Nanobody side chains at a strand and helix of an OmpA family protein

The site on this target, an OmpA family protein from Bacillaceae, poses a mixed chemical problem. A strand offers backbone groups that need hydrogen-bond partners, hydrophobic side chains lie between that strand and a helix, and charged residues border both. All structures and mutation outcomes here are inferred by computation, and none is measured.

Target sequence: MLTTDDEEIKIQLPDEILFDHDKSDLKPDAQDTLNELIQSLETLKEDTVIQINGHTDSTGDDQYNMTLSENRAKAIEAYLRQSEKVNHMQISIHGFGETRPIAPNNTEEGKAKNRRVEIVINPK

Starting nanobody sequence: EVQLLESGGGLVQAGDSLRLSCAASGRTPSINTMGWFRQAPGKEREFVAAISWSGDDTYYADSVKGRFTISRDNAKNTVYLQMNSLKPEDTAIYYCAAATFEIEYGPNNPALYAYWGQGTQVTVSS

Folding the sequences together gives this model.
């Protein structure tokens, strides 16, 4: 039997609220959003599974974007693990670079949507 | 710190309409999801509706679909709930809620919302 605590949750975090251009160190302003996310995660069951997926737009070198997106996902993971309860959850990270767009890369609006970190809770 | 202020509640008769507003203020660089929950006396808080920052994604509880419409004015950082064809069962304290991240799936989960208003009473008499 599934409960609301076991349902898949998918959250998008735009890179521009988390990181400066070409950086994987978290901006000070990112703390408000990430602390909010921690509070939400702390209400969930201890066997919660979390995926943190980094993404870029198609601008620049694809291998560079793979590394950047992976390092960004790692930075988010490290921040979330400051919570003792979240640290005991199963967390995986992936950098996808530009390979998983959710919008067209031929517009600035679409590129902005693709530059994101995706948090999936209890993935199906 | 985000502060949410609801307004527009009141006492109405069944079949009437009301429009609730929720203005967000304070340190709010990116509120990406706003929603409404309600709580009747002695009951758990229940989801009513949610809307993304872009306005493209809206979600409604089954009990209000077709009667309630959520909308937002990003320039004013305000979300609205137009409540039509009100029923006595809609009587509750209505709470505005907000998250600084976009909830693509699962916006009915109150744990995802970090910011809550004080609530506005809606009473629907028969």
């Amino acid at each position: 039997m599934l409960t609301t605590d076991d349902e898949e949750i998918k959250i998008q975090l735009p890179d521009e609220i988390l990181f400066d251009h070409d950086k994987s160190d978290l901006k000070p302003d990112a703390q408000d959003t990430l602390n909010e996310l921690i509070q939400s995660l702390e209400t969930l069951k201890e066997d919660t599974v979390i995926q943190i997926n980094g993404h870029t737009d198609s601008t620049g070198d694809d291998q560079y974007n793979m590394t950047l997106s992976e390092n960004r996902a790692k930075a988010i993971e490290a921040y979330l693990r400051q919570s003792e309860k979240v640290n005991h959850m199963q967390i995986s990270i992936h950098g996808f670079g530009e390979t998983r767009p959710i919008a067209p890369n031929n517009t600035e609006e679409g590129k902005a949507k693709n530059r994101r970190v995706e948090i999936v809770i209890n993935p199906k | 710190e985000v502060q949410l202020l609801e307004s527009g509640g009141g006492l109405v008769q069944a079949g009437d309409s009301l429009r609730l507003s929720c203005a967000a203020s304070g340190r709010t660089p990116s509120i990406n999801t706003m929603g409404w929950f309600r709580q009747a006396p002695g009951k758990e808080r229940e989801f009513v509706a949610a809307i993304s920052w872009s306005g493209d994604d809206t979600y409604y509880a089954d009990s209000v679909k077709g009667r309630f419409t959520i909308s937002r004015d990003n320039a004013k950082n305000t979300v609205y709930l137009q409540m039509n064809s009100l029923k006595p069962e809609d009587t509750a304290i209505y709470y505005c809620a907000a998250a600084t991240f976009e909830i693509e799936y699962g916006p009915n989960n109150p744990a995802l919302y970090a910011y809550w208003g004080q609530g506005t009473q809606v009473t629907v008499s028969s």

Numbering is sequential along each chain and follows no antibody scheme. At the start, binder Glu102, Glu104 and Tyr105 in CDR3 pair backbone to backbone with target Gln12 and Lys10. Binder Phe101 sits between strand and helix, Leu112 rests on target Ile9, and binder Arg27 in CDR1 forms a salt bridge with target Asp32. Each trial mutates the best design so far and is compared with it. Mutated positions lie in the binder's CDR3 unless stated otherwise.

1. The p.Ile103Lys change is predicted to hurt binding greatly. Ile103 only grazes target Lys10, yet the variant cannot be placed on the target with confidence. A positive charge near that lysine may be unfavorable, although so slight a contact does not establish the cause. Ile103 stays.

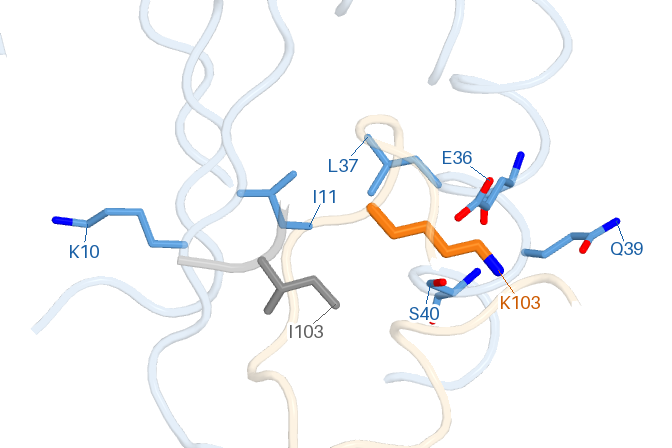
The p.Ile103Lys variant is laid onto the earlier pose, with the old side chain gray, the new one orange and target residues, including Lys10, Ile11 and Glu36, blue. The close-ups each come from a single predicted structure, whose polar contacts are dashed; only those that persist from model to model count as bonds in the text.

2. Computed for p.Ala99Leu/p.Leu112Glu: much weaker binding to the target. Beforehand, Ala99 scarcely reaches target Glu36 and binder Leu112 lies against target Ile9; afterward, no reliable pose emerges. A carboxylate would be a poor partner for that isoleucine, but the added bulk at 99 may also matter. Neither mutation is kept.

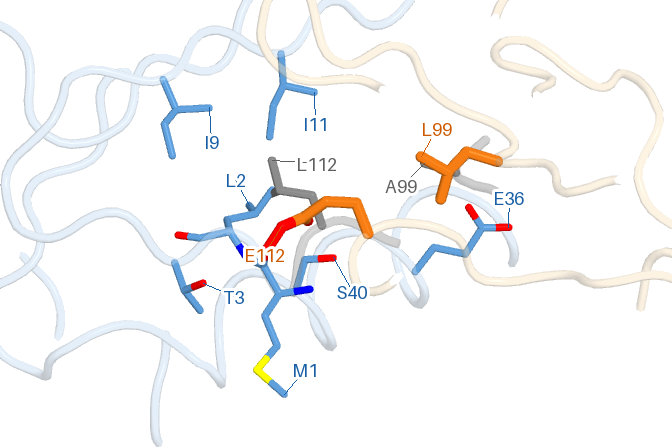
The p.Ala99Leu/p.Leu112Glu mutations are shown with target residues including Ile9, Ile11, Glu36 and Ser40.

3. The prediction for the binder is that p.Tyr105Glu makes it bind the target far better. Tyrosine lies against target Glu8 and Lys10. Glutamate keeps the backbone hydrogen bond to Lys10, contacts target Ile9 and adds a salt bridge to the lysine, which plausibly outweighs its closeness to the like-charged Glu8. This becomes the best design so far.

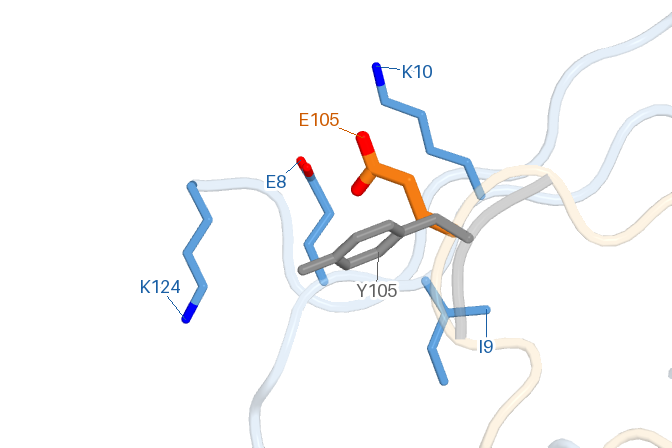
The p.Tyr105Glu mutation is shown with target Glu8, Ile9, Lys10 and Lys124.

4. The p.Phe101Val/p.Glu102Tyr change is expected to hurt binding severely. Phe101 spans target Ile11 and Leu13 on the strand and Glu36 and Leu37 on the helix, whereas valine reaches only the strand. Binder Tyr102 preserves the contacts with target Gln12, while binder Thr100 loses a hydrogen bond to target Thr33. Reduced helix contact is the likely cause, though neither mutation is isolated. Both are discarded.

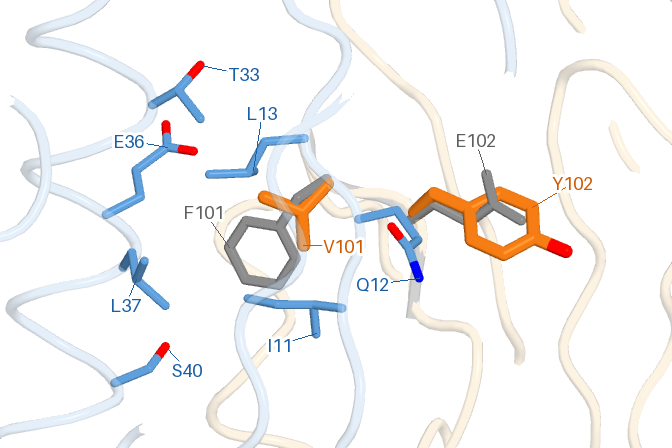
The p.Phe101Val/p.Glu102Tyr mutations appear with target residues including Ile11, Gln12, Leu13 and Leu37.

5. Computed for p.Ala99Ser/p.Phe101His/p.Glu102Lys: far weaker binding. No dependable pose is found, so the new contacts are unknown. Histidine is smaller and more polar than phenylalanine and may suit target Ile11, Leu13 and Leu37 poorly, but the serine and the charge reversal beside target Gln12 could contribute. The best design so far is unchanged.

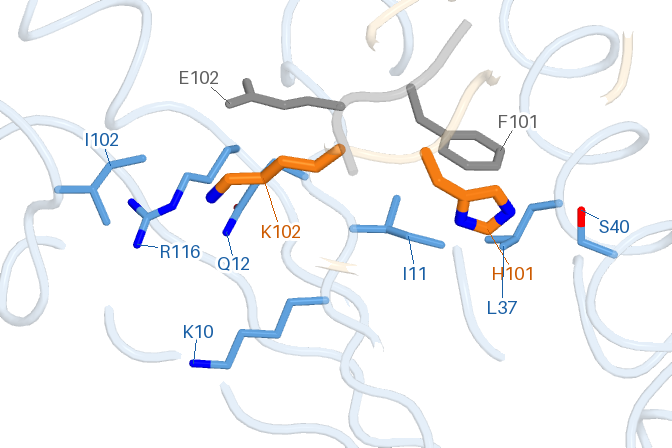
The p.Phe101His/p.Glu102Lys mutations are laid onto the earlier pose near target Lys10, Ile11, Gln12 and Leu37.

6. As modelled, p.Thr100Ser/p.Glu102Leu/p.Glu104Ile makes the nanobody bind the target better. Ser100 still hydrogen-bonds to target Glu36, though no longer to Thr33, and binder Leu102 retains the contacts with target Gln12. Binder Ile104 keeps its backbone pairing, trades a hydrogen bond to Gln12 for packing, and removes a negative charge near target Glu118. Less repulsion and a β-branched residue suited to strands may help, but credit belongs to the set. All three are carried forward.

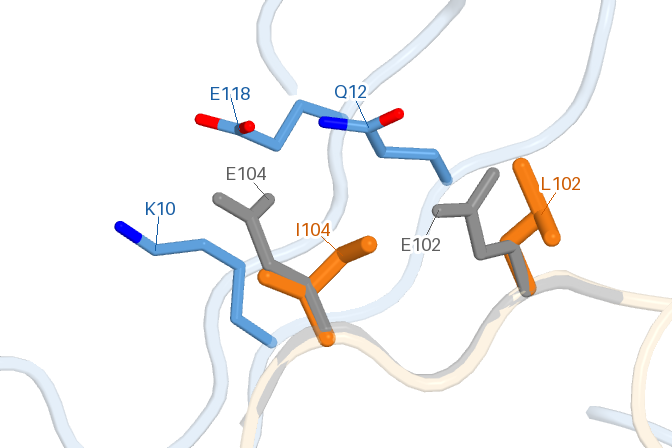
The p.Glu102Leu/p.Glu104Ile mutations are shown with target Lys10, Gln12 and Glu118.

7. The p.Phe101His/p.Glu105Arg/p.Asn108Thr change sharply hurts predicted binding. His101 touches the strand but loses target Glu36 and Leu37 on the helix. Binder Arg105 gains a salt bridge to target Glu8 while bringing positive charge close to target Lys10. Binder position 108 brushes target Glu7 before and after. Either the lost helix contact or the charge reversal could explain the result, and the set is dropped.

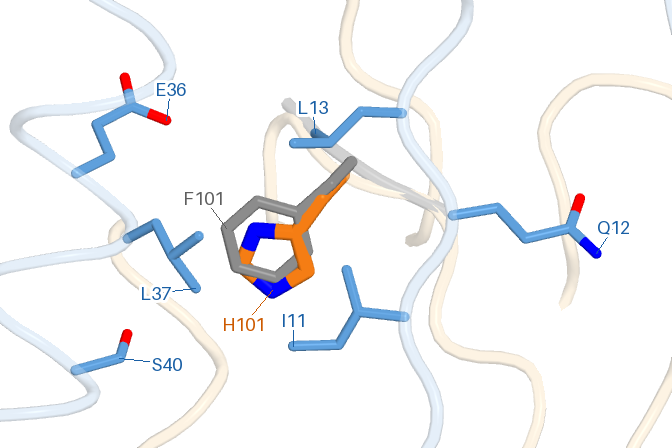
The p.Phe101His mutation appears with target residues including Ile11, Leu13, Glu36 and Leu37.

8. Computed for p.Glu105Phe: weaker binding to the target. Phenylalanine keeps the backbone pairing and lies against target Glu8 and Lys10, much as the original tyrosine does, but gives up the salt bridge and the contact with target Ile9. This suggests that a carboxylate suits the position better than an aromatic ring. Glu105 stays.

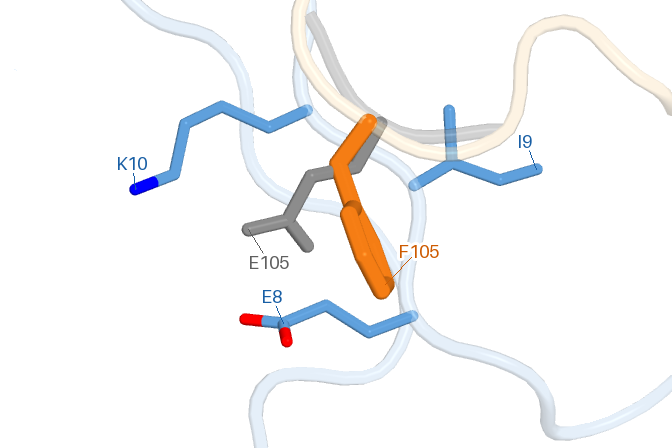
The p.Glu105Phe mutation is shown with target Glu8, Ile9 and Lys10.

9. The prediction is that p.Ile31Asn/p.Phe101Trp makes the nanobody bind better. In CDR1, Asn31 meets target Pro14, where isoleucine has no consistent contact. Binder Trp101 keeps the partners of phenylalanine and extends to target Thr33. Elsewhere, binder Ile103 and Tyr115 gain packing against target Ile11 and Glu36, respectively. Binder Asp56 loses a salt bridge to target Lys113, binder Ser100 its backbone hydrogen bond to Glu36, and binder Leu102 its packing against target Gln12. The larger ring may fill the groove more fully, although the two mutations are not separated. Both are kept.

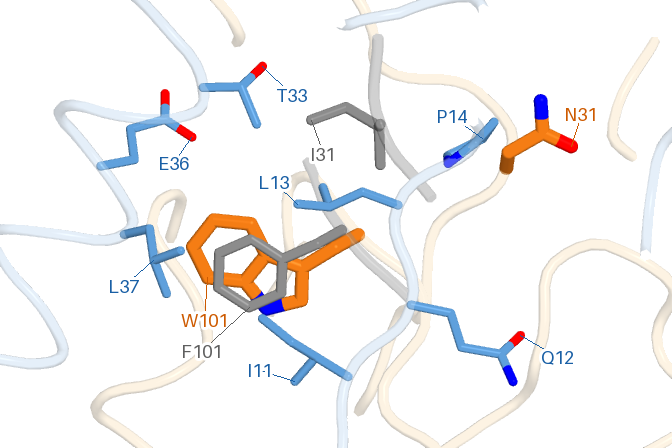
The p.Ile31Asn/p.Phe101Trp mutations appear with target residues including Ile11, Leu13, Pro14, Thr33 and Leu37.

10. The p.Leu102Lys/p.Glu105Asn/p.Asn108Ser change is predicted to hurt binding. By this stage Glu105 lies along target Glu8, Ile9 and Lys10 without the earlier salt bridge, and asparagine exchanges that packing for a hydrogen bond to the Glu8 backbone. Strand pairing persists, and binder position 108 remains marginal. Binder Arg27 gains polar contacts with the helix, but Trp101 and Ile103 lose target Thr33 and Ile11, respectively. Lost packing may outweigh the new bonds. None of the mutations is kept.

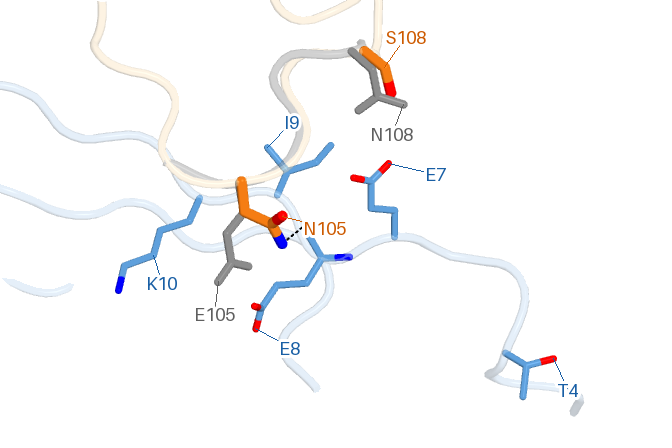
The p.Glu105Asn/p.Asn108Ser mutations are shown with target Thr4, Glu7, Glu8, Ile9 and Lys10.

11. Computed for p.Asn109Ile: essentially unaltered binding. Isoleucine settles against target Ile9, which asparagine hardly reaches. The added hydrophobic contact brings no evident gain, and the contacts do not explain why. Asn109 stays.

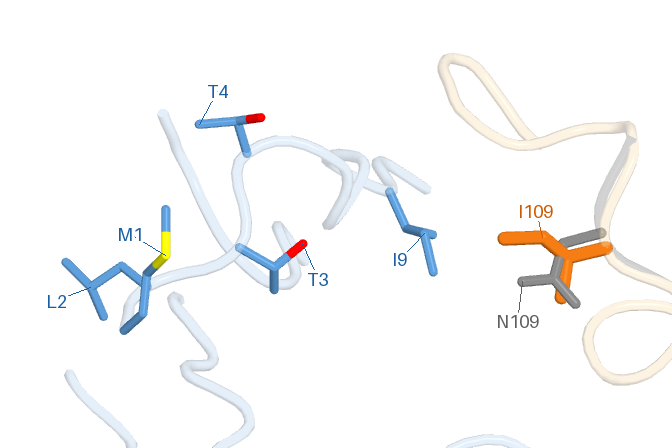
The p.Asn109Ile mutation is shown with target Met1, Leu2, Thr3, Thr4 and Ile9.

12. As modelled, p.Leu112Lys makes the nanobody bind the target far worse. Leucine rests on target Ile9, whereas the lysine variant has no trustworthy pose. This single mutation suggests that the spot needs a nonpolar side chain, consistent with the glutamate variant in trial 2. Leu112 is retained.

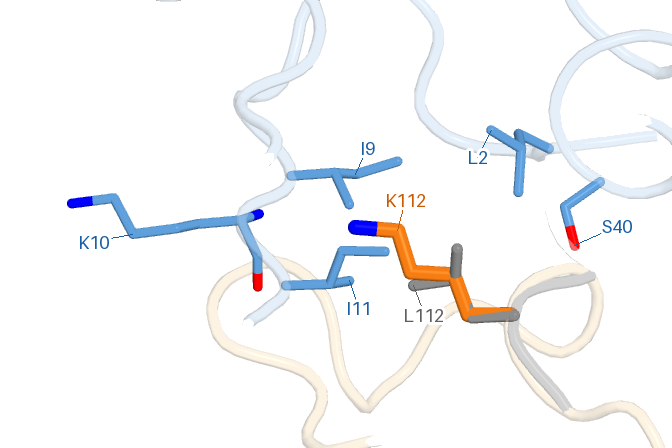
The p.Leu112Lys variant is laid onto the earlier pose with target Leu2, Ile9, Lys10, Ile11 and Ser40.

13. The p.Leu102Ile/p.Tyr115Arg change is expected to hurt binding. Binder Ile102 keeps the backbone bond to target Gln12, and binder Arg115 replaces a hydrogen bond to target Glu36 with a salt bridge. However, binder Arg27 loses its salt bridge to target Asp32, and binder Trp101 and Ile103 again part from target Thr33 and Ile11. The new ion pair apparently fails to offset these losses, and both mutations are set aside.

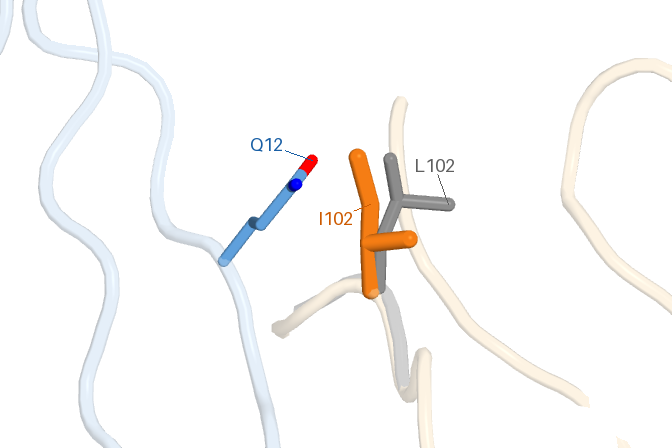
The p.Leu102Ile mutation is shown beside target Gln12.

14. Computed for p.Leu102Tyr/p.Leu112Phe/p.Tyr115Asn: about the same binding. Tyr102 adds packing against target Gln12, and binder Phe112 reaches beyond target Ile9 to Ser40, Leu44 and Ile121. Binder Asn115 lets go of target Glu36, while binder Glu105 loses its packing against target Glu8 and Ile9. Gains and losses may cancel. The best design so far stands.

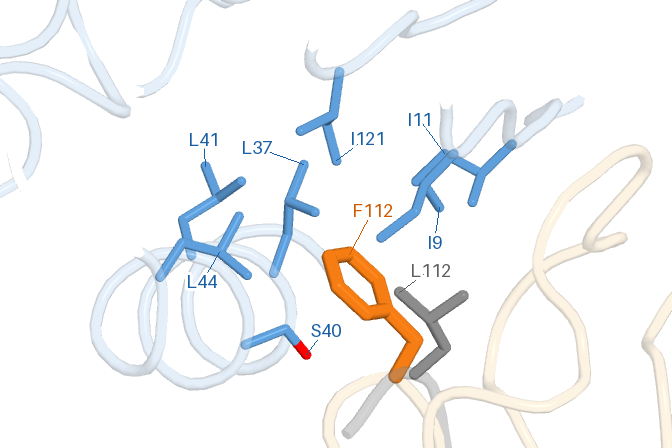
The p.Leu112Phe mutation appears with target residues including Ile9, Ser40, Leu44 and Ile121.

15. The prediction is that p.Ile104Gly makes the nanobody bind far worse. Glycine keeps the backbone bond to target Lys10 but has no side chain to lay across Lys10 and Gln12. Other contacts shift in both directions; for example, binder Trp101 exchanges target Thr33 for Ser40. Lost packing and a more flexible backbone probably both contribute. Ile104 stays.

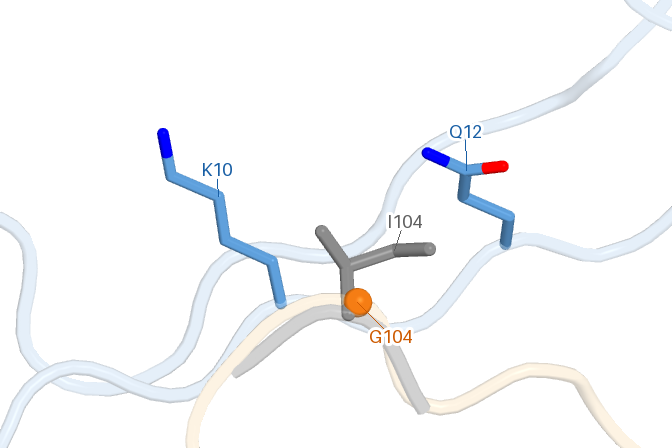
The p.Ile104Gly mutation is shown with target Lys10 and Gln12.

The best design overall comes from trial 9 and carries p.Ile31Asn/p.Thr100Ser/p.Phe101Trp/p.Glu102Leu/p.Glu104Ile/p.Tyr105Glu. Its interface is modelled with confidence, and it is predicted to bind far better than the starting nanobody.

Final sequence: EVQLLESGGGLVQAGDSLRLSCAASGRTPSNNTMGWFRQAPGKEREFVAAISWSGDDTYYADSVKGRFTISRDNAKNTVYLQMNSLKPEDTAIYYCAAASWLIIEGPNNPALYAYWGQGTQVTVSS

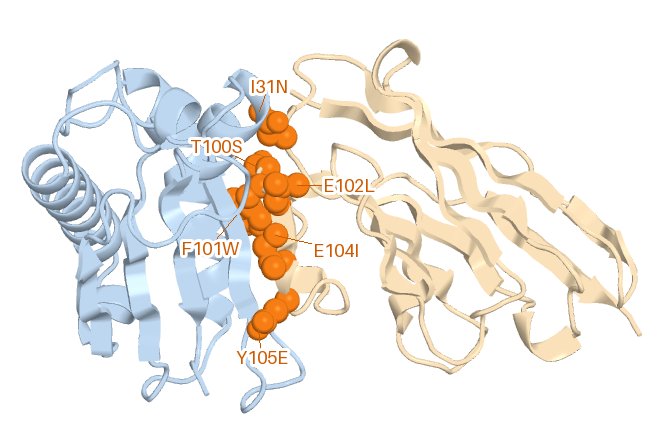
The whole final complex is shown with the target pale blue, the binder pale orange and the side chains that differ from the start as orange spheres.

For this target, the predictions favor a CDR3 that pairs its backbone with target Lys10 and Gln12 through binder positions 102, 104 and 105, and that spans the strand and helix with a large aromatic residue at 101. Tryptophan is the preferred ring, with the caveat that it arrives together with binder Asn31. Along the binder's paired strand, they favor isoleucine at 103 and 104 and glutamate at 105, while 102 accepts leucine and, in one combination, tyrosine. Binder position 112 calls for a hydrophobic side chain against target Ile9. On the helix, the favored design uses Ser100 and Tyr115 to hydrogen-bond to target Glu36, and binder Arg27 to pair with target Asp32.

The predictions disfavor lysine at binder positions 103 and 112, glycine at 104, and tyrosine or phenylalanine at 105. On evidence from combined mutations only, they also disfavor valine or histidine at 101, arginine at 105 and glutamate at 112. An added contact or salt bridge does not by itself ensure better predicted binding, particularly when existing packing is lost alongside it.